# A nanobody against Azohydromonas lata acyl carrier protein

The target was the acyl carrier protein of Azohydromonas lata, or possibly one domain of it. The site lay on a largely helical face and its adjoining loops, where hydrophobic and acidic side chains mix. All structures here were predicted, and every change in binding came from a computational model judging those interfaces, with nothing measured.

Target sequence: MSSAGMQSCGHNEDGVEAGVEEIFREVLMAPALTLEPQMVTGDHERWDSMANVEILLACEARWGIEFRFAEIDAIRSVGDLVRAIRMARSRR

Starting nanobody (VHH): QVQLVESGGGSVQAGGSLRLSCAASGYTDSNNVMAWFRQAPGKGDERVAVILTGRGKTNYADSVKGRFTISQDNAKNTVYLQMNSLKPEDTALYYCASLEPGEFFSFEMNWGQGTQVTVSS

Predicted starting complex, target first:
């Protein structure tokens, strides 16, 4: 497909989870951190509400995306963040 | 409860410049994330620029990168949006927001009333 190329749907190993982990490690200054999908704000001592803003902005910069307000409101965990990134990337 | 007052809007020819101001008053300790948004007729809200107070980090919508600059005056709790190389598609109601982080990744928003920017071709 001219729009049938593999780039439109091949996200099983799209690097989003690894990229999010890298962002968390940088923002939280925790180079050994291993992210789990159920993790939430406060699970790490440096993971406060300002860190969340930094994380969202870093994600936008990394993947060239813009989160909508409704998408941000739905992010309750790391797993939600990964899903929100994938959704925002599909809209481009 | 923070109060936000925008100013600096107006009409300008394409290619021109404007500088918007957003003065925050009432409560000063929670001004940690400030943003500019815009709403054009028939379109949803677009986040234009964000500044994280105290961390010096900024973020811009792709549509304005290289043309708009967000900045702040720490002494006066005022945030600015310098808009250069304006285009007719920049025509919108511009409003500032104070974003107070909530639970998880959510935010509580305090909004100003907005200031109109009109760019004629």
């Amino acid at each position: 497909m001219s729009s049938a190329g593999m780039q439109s749907c091949g996200h099983n190993e799209d690097g989003v989870e690894a990229g999010v982990e890298e962002i968390f490690r940088e923002v939280l200054m925790a180079p050994a951190l291993t992210l789990e999908p159920q993790m939430v704000t406060g699970d790490h001592e440096r993971w406060d509400s300002m860190a969340n803003v930094e994380i969202l902005l870093a994600c936008e910069a990394r993947w060239g995306i813009e989160f909508r307000f409704a998408e941000i409101d739905a992010i309750r965990s790391v797993g939600d963040l990964v899903r929100a990134i994938r959704m925002a990337r599909s809209r481009r | 409860q923070v109060q936000l007052v925008e100013s600096g809007g107006g009409s300008v020819q394409a290619g021109g410049s404007l500088r918007l101001s957003c003065a925050a008053s009432g409560y000063t300790d929670s001004n940690n994330v400030m943003a500019w948004f815009r709403q054009a007729p028939g379109k949803g809200d677009e986040r234009v620029a964000v500044i994280l107070t105290g961390r010096g980090k900024t973020n811009y919508a792709d549509s304005v990168k290289g043309r708009f600059t967000i900045s702040q005056d720490n002494a006066k709790n005022t945030v600015y949006l310098q808009m250069n190389s304006l285009k007719p598609e920049d025509t919108a109601l511009y409003y500032c927001a104070s974003l107070e982080p909530g639970e998880f990744f959510s935010f509580e928003m305090n909004w100003g009333q907005g200031t109109q920017v009109t760019v004629s071709s």

Numbering is sequential along each chain and follows no antibody scheme. Each variant was built on the best design so far and compared with it, and replacements were carried forward only where stated.

## CDR3 and the edge of CDR2

The first variant changed glutamate 103 to aspartate in CDR3, where the glutamate had no steady contact with the target. The replacement was predicted to be neutral. Asp103 made no steady contact either, so shortening the acid probably left the interface alone.

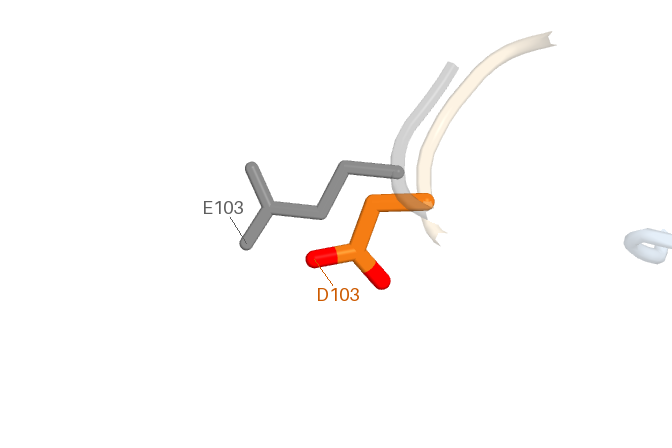
Glutamate 103 to aspartate, with the old side chain gray and the new one orange; target residues, blue in these close-ups, were too distant to draw here. Each close-up shows one of several predicted models, with close polar atoms joined by dashes; the text counts only contacts that most of the models share.

Lysine 57 to isoleucine in CDR2 came with methionine 109 to lysine in CDR3. Lys57 had formed a salt bridge with target Glu54, and Met109 had rested on target Phe69. The pair outperformed the starting design in silico and was carried forward. Ile57 still touched Glu54, while Lys109 kept Phe69 and added a salt bridge to target Asp73. Lysine's long stem and charged tip suit an aromatic ring beside an acid, although neither replacement was tested alone.

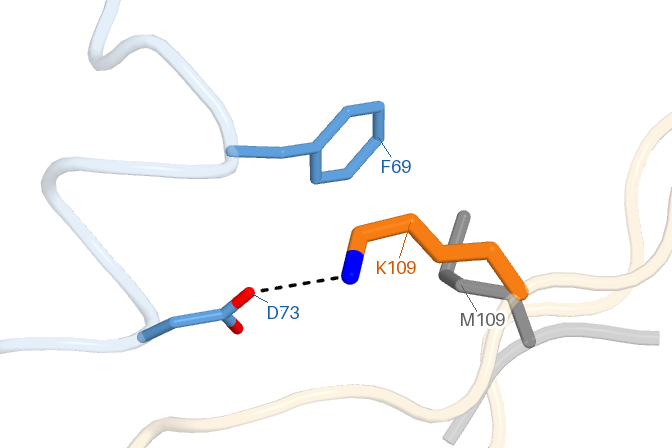
Methionine 109 to lysine, with target Phe69 and Asp73.

The next variant combined asparagine 59 to methionine in CDR2 with phenylalanine 105 to isoleucine in CDR3. Asn59 had touched target Leu57, and Phe105 had lain against target Asn52, Leu56 and Ile75. It ranked far worse. The complex could not be modelled with confidence, leaving no contacts to interpret.

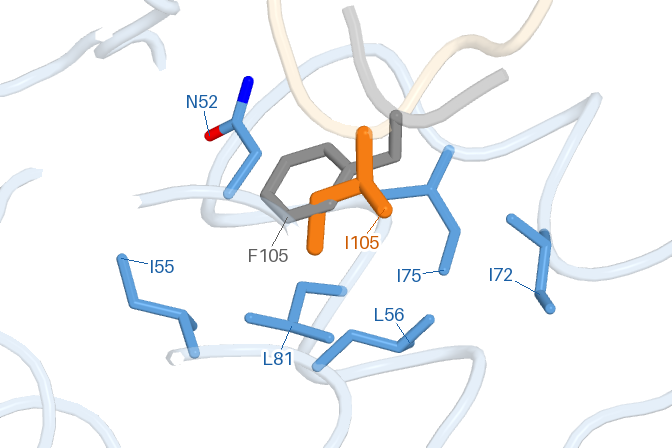
Phenylalanine 105 to isoleucine, with target residues including Asn52, Leu56 and Ile75.

Phenylalanine 105 to leucine, made alone, altered that same contact with Asn52, Leu56 and Ile75. It scored below the best design so far. Leu105 kept all three partners and reached target Leu81, and binder Phe104 gained neighbors too. Even so, a smaller aliphatic side chain may have filled this hydrophobic pocket less well than a ring.

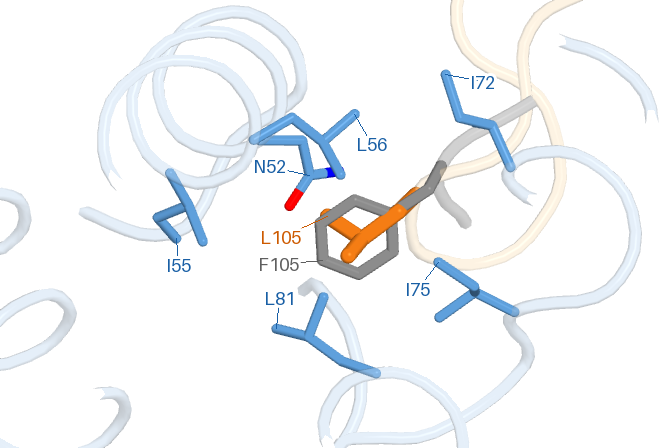
Phenylalanine 105 to leucine, with target residues including Leu56, Ile75 and Leu81.

## Around target Met50 and Phe69

Arginine 55 to tryptophan in CDR2 was paired with serine 106 to methionine in CDR3. Arg55 had bridged target Asp48 and Glu54 and leaned on Met50, while Ser106 had touched target Asp73. The pair was predicted to be strongly deleterious. No reliable pose emerged. Tryptophan cannot form the arginine's salt bridges, a plausible but unisolated cause.

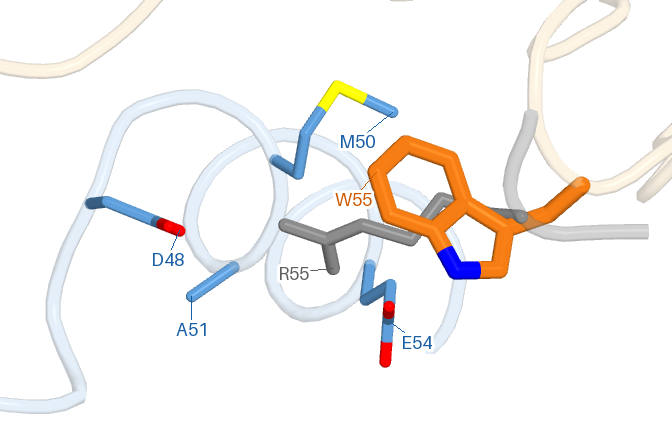
Arginine 55 to tryptophan, with target Asp48, Met50, Ala51 and Glu54.

In CDR3, leucine 99 to valine shortened a side chain that had packed against target Phe69. This was computed to be unfavorable. Val99 only grazed target Ser49 and Val53, and the pose shifted, bringing binder Glu46 near the like charge of target Glu66. Valine was probably too short to hold Phe69.

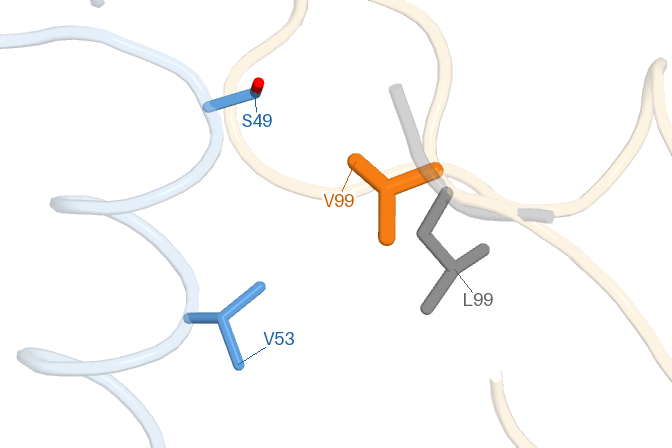
Leucine 99 to valine, with the old binder laid onto the new pose and target Ser49 and Val53 drawn.

Asparagine 31 to glutamate changed a CDR1 residue that had only brushed target Met50. The variant ranked about level with the best design so far. Glu31 made fuller contact with Met50, but this peripheral position apparently mattered little.

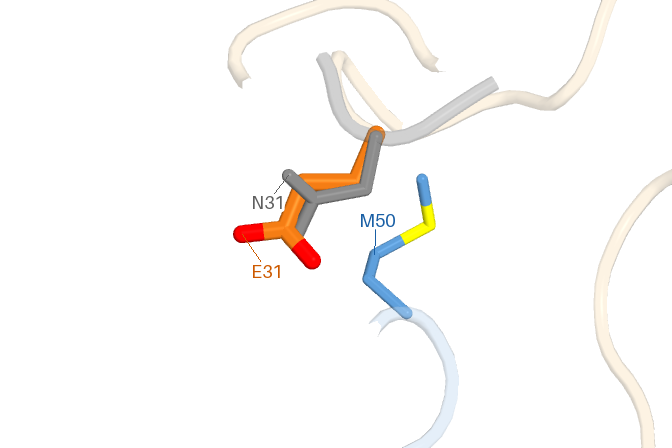
Asparagine 31 to glutamate, with target Met50.

Glycine 102 to leucine added a side chain at a CDR3 position with no steady target contact. It was predicted to be beneficial and was kept. Leu102 had no steady partner either, so contacts did not explain the gain. Replacing a flexible glycine may have steadied the loop.

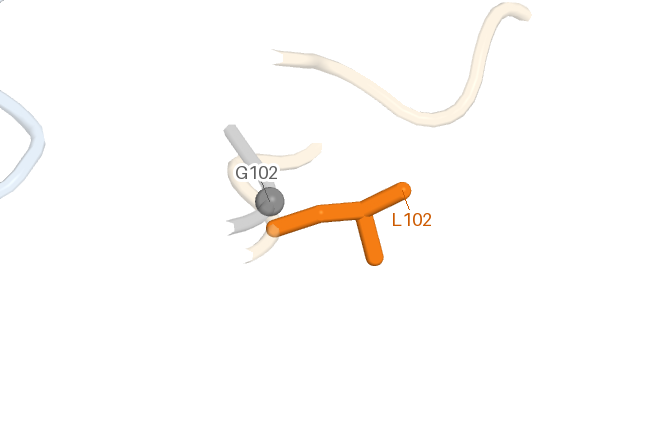
Glycine 102 to leucine, with no target residue near enough to draw.

## The aromatic residues of CDR3

Phenylalanine 104 to methionine accompanied phenylalanine 107 to tyrosine. Phe104 had touched target Val40 and Arg76, with a backbone hydrogen bond to Asn52, and Phe107 had met target Val53 and Ile72. The variant scored far below the best design so far. All those contacts persisted, and Met104 added target Thr41. Losing a ring at 104 or placing a hydroxyl among hydrophobic neighbors at 107 could each have been responsible.

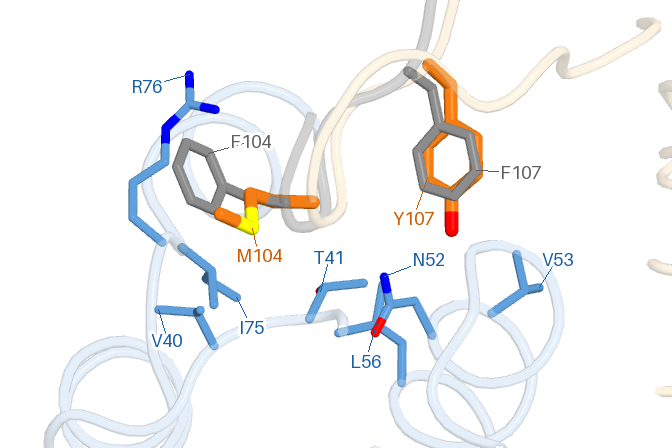
Phenylalanine 104 to methionine and phenylalanine 107 to tyrosine, with target residues including Val40, Asn52, Val53 and Arg76.

Another variant joined leucine 99 to phenylalanine with phenylalanine 105 to tryptophan. Leu99 had rested on target Phe69, and Phe105 on target Trp47, Asn52, Leu56 and Ile75. It ranked better and became the best design so far. Phe99 retained Phe69, while Trp105 kept the old partners and added target Phe24, Ile55, Arg76 and Leu81. Binder Ser106 and Phe107 lost their packing against Asp73 and Ile72, respectively. The larger indole probably filled the pocket more completely, though Phe99 may share the credit.

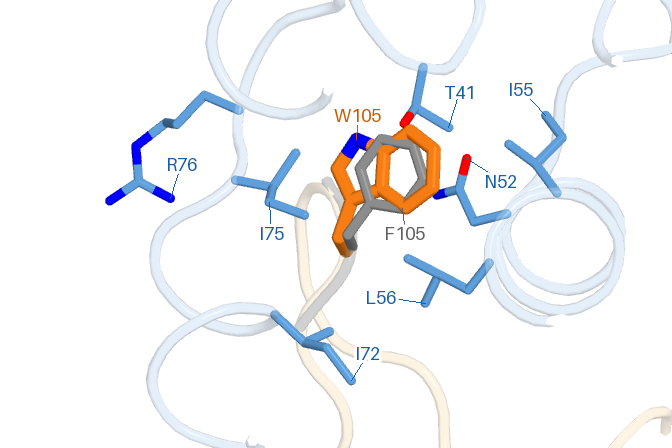
Phenylalanine 105 to tryptophan, with target residues including Asn52, Ile55, Leu56, Ile75 and Arg76.

Asparagine 31 to serine was tried with phenylalanine 104 to tyrosine. Asn31 had touched target Met50, and Phe104 had lain against target Arg76 with its backbone bonded to Asn52. Together they were computed to be neutral. Those contacts remained, and Tyr104 also reached target Val40. Tyrosine presumably preserved the flat face presented to the arginine.

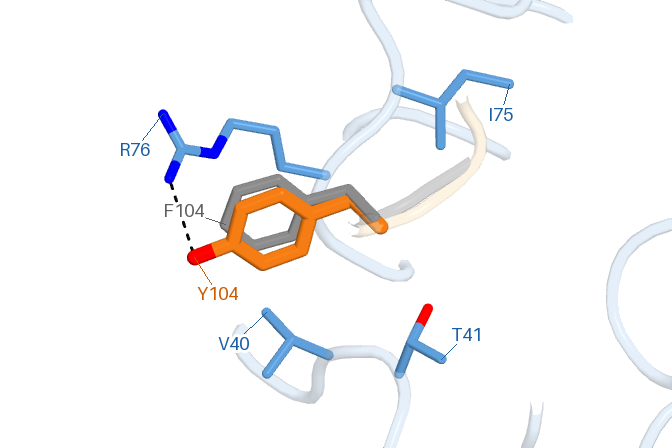
Phenylalanine 104 to tyrosine, with target Val40, Thr41, Ile75 and Arg76.

## The acidic patch and the hydrophobic pocket

Arginine 55 to lysine kept the charge of a residue that had paired with target Asp48 and Glu54 and touched Met50. The variant underperformed in silico. Lys55 held only Glu54, and a new hydrogen bond from binder Ser106 to target Asp73 did not compensate. Arginine's broad guanidinium group seemed better able to span both acids.

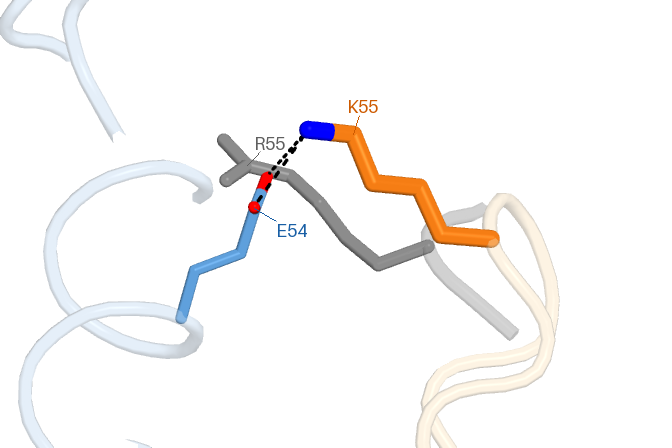
Arginine 55 to lysine, with the old binder laid onto the new pose and target Glu54 drawn.

Also in CDR2, isoleucine 57 to arginine came with asparagine 59 to leucine. The old residues had contacted target Glu54 and Leu57, respectively. This combination ranked far worse. Both contacts survived, and Arg57 added a salt bridge to Glu54, so the contacts offered no explanation. An extra charge pair was no guarantee of better predicted binding.

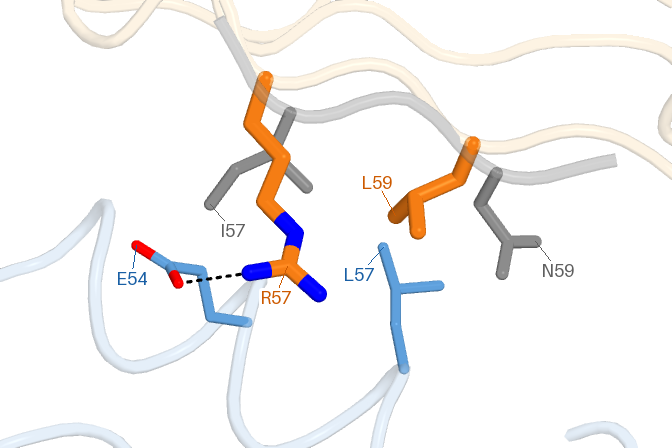
Isoleucine 57 to arginine and asparagine 59 to leucine, with target Glu54 and Leu57.

Phenylalanine 99 to tryptophan and tryptophan 105 to phenylalanine exchanged the rings that had met target Phe69 and the pocket around Leu56. The exchange was computed to be highly unfavorable. Trp99 still touched Phe69, but Phe105 lost target Phe24, Ile55, Arg76 and Leu81. This fitted a preference for the larger ring in the pocket, although Trp99 may also have been costly.

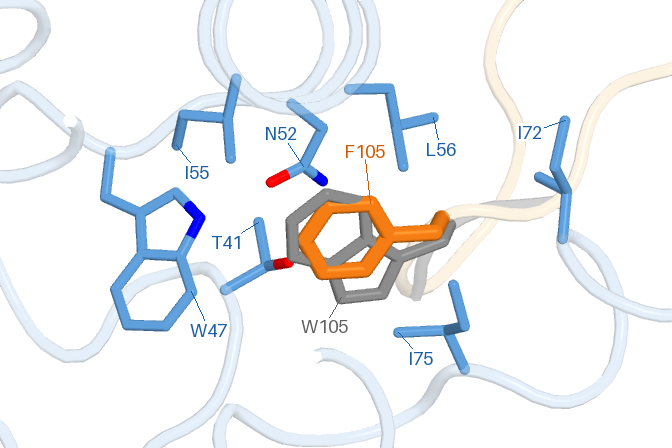
Tryptophan 105 to phenylalanine, with target residues including Trp47, Ile55, Leu56 and Ile75.

Arginine 55 to serine was combined with serine 106 to isoleucine. Arg55 had engaged target Asp48, Glu54 and Met50, whereas Ser106 had only skimmed target Asp73. The pair was predicted to be deleterious. Ser55 had no steady contact, Ile106 merely brushed Asp73 and Arg76, and binder Trp105 lost target Phe24. The missing salt bridges were a likely cause, consistent with the lysine result.

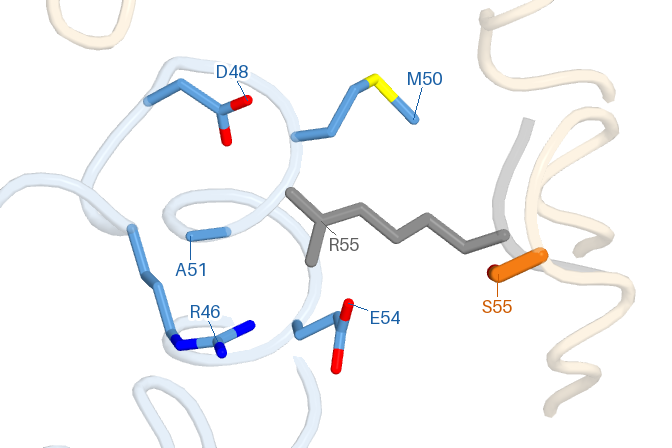
Arginine 55 to serine, with target residues including Asp48, Met50 and Glu54.

## Around target Arg76 and Leu57

Phenylalanine 104 to leucine was made alone, at the residue that had packed against target Arg76 and bonded through its backbone to Asn52. It greatly underperformed the best design so far in silico. Leu104 kept the hydrogen bond but lost Arg76, and binder Trp105 lost both Phe24 and Arg76. The ring at 104 may therefore have helped seat its neighbor in the pocket.

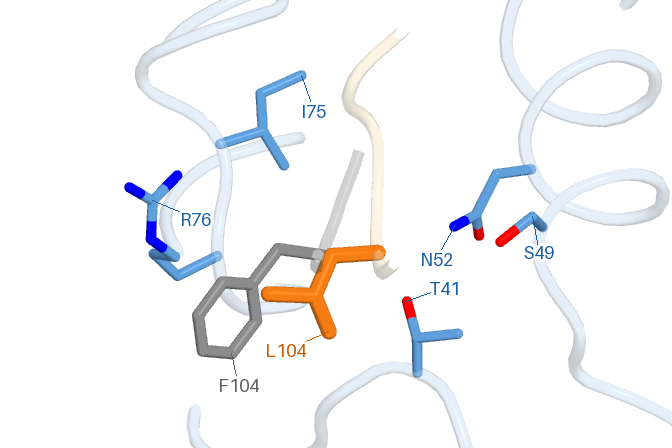
Phenylalanine 104 to leucine, with target residues including Asn52, Ile75 and Arg76.

Asparagine 59 to tyrosine enlarged the CDR2 residue beside target Leu57. It scored below the best design so far. Tyr59 kept Leu57 and reached target Ala61, and other contacts formed, but binder Arg55 lost Met50 and Trp105 lost Phe24 and Arg76. The added bulk may have nudged the nanobody away from its main contacts.

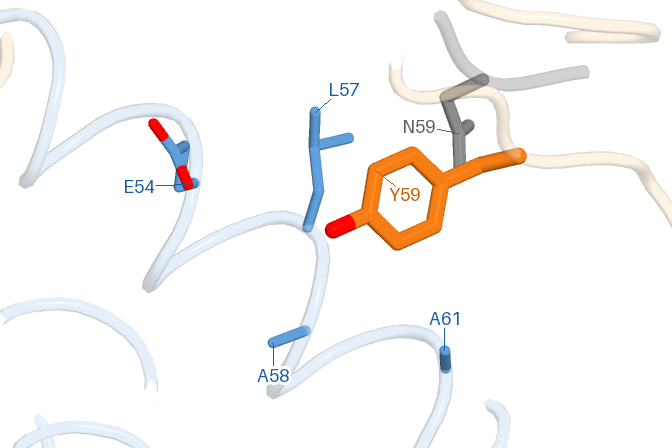
Asparagine 59 to tyrosine, with target Glu54, Leu57, Ala58 and Ala61.

Phenylalanine 104 to threonine was paired with serine 106 to lysine. Phe104 had engaged target Asn52 and Arg76, and Ser106 had lightly touched target Asp73. The variant ranked far worse. Thr104 only grazed Asn52, and Lys106 lay against Asp73 without a salt bridge. Loss of the ring was again a plausible cause, though not isolated here.

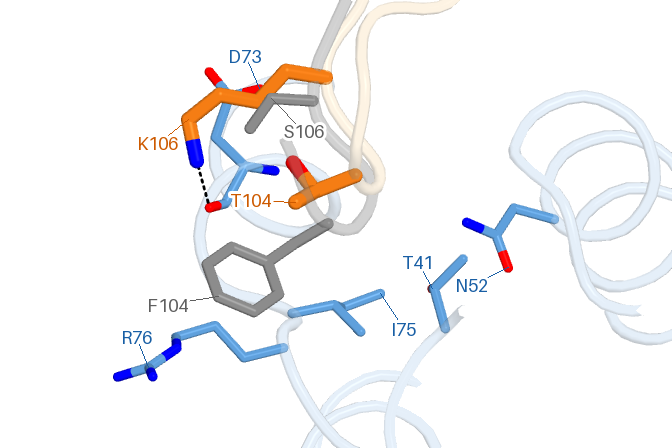
Phenylalanine 104 to threonine and serine 106 to lysine, with target residues including Asn52, Asp73 and Arg76.

Phenylalanine 99 to tryptophan was also tried with phenylalanine 104 to asparagine. The old rings had met target Phe69 and Arg76, respectively. The pair was predicted to be strongly deleterious. Asn104 kept Arg76 and the backbone bond to Asn52, but Trp99 moved to target Val53 and Leu57, and CDR2 lost packing against Met50, Glu54 and Leu57. Either an oversized ring at 99 or a missing one at 104 could have unsettled the fit.

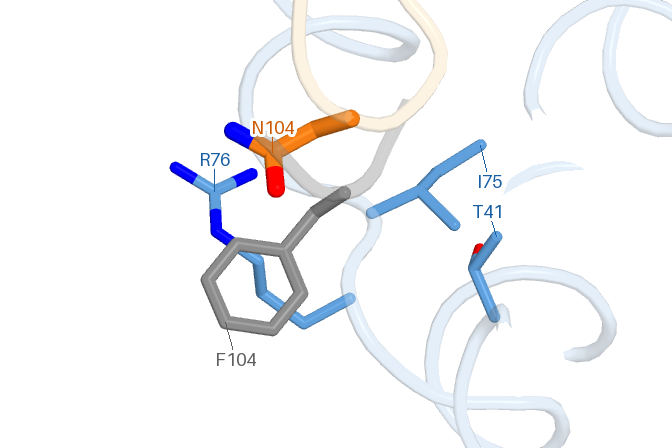
Phenylalanine 104 to asparagine, with target Thr41, Ile75 and Arg76.

## The whole interface

The best design overall carried lysine 57 to isoleucine, leucine 99 to phenylalanine, glycine 102 to leucine, phenylalanine 105 to tryptophan and methionine 109 to lysine. It ranked far better than the starting design, and its interface was predicted with confidence.

Final nanobody: QVQLVESGGGSVQAGGSLRLSCAASGYTDSNNVMAWFRQAPGKGDERVAVILTGRGITNYADSVKGRFTISQDNAKNTVYLQMNSLKPEDTALYYCASFEPLEFWSFEKNWGQGTQVTVSS

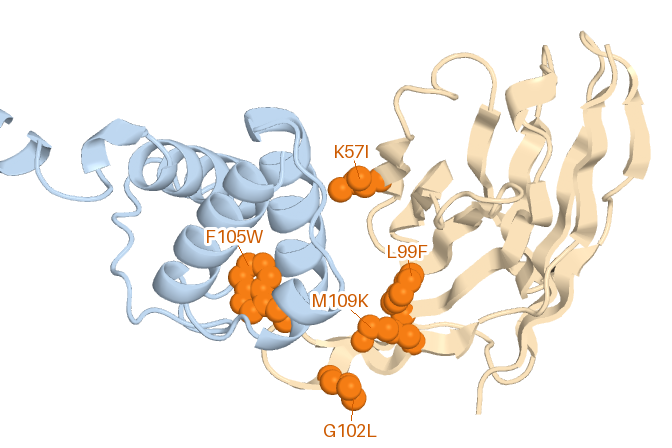
The final complex, with the target pale blue, the binder pale orange and side chains that differ from the start as orange spheres.

The predictions favored an aromatic CDR3 flanked by well-placed positive charges. Binder Trp105 filled the pocket lined by target Phe24, Trp47, Ile55, Leu56, Ile75 and Leu81, and position 104 suited phenylalanine or tyrosine against target Arg76. Binder Phe107 covered target Met50 and Val53, while Phe99, Lys109 and framework Phe37 and Trp111 gathered around target Phe69. The target's acids were met by binder Arg55 at Asp48 and Glu54, Lys109 at Asp73, and framework Arg47 at Glu60. Leucine was preferred to glycine at 102 without steady contact, and positions 31 and 103 tolerated the changes tried.

The predictions argued against non-aromatic residues at binder positions 104 and 105, valine at 99, replacing Arg55, and bulk in place of Asn59. Tryptophan at 99 also warranted caution, although it was never tested alone.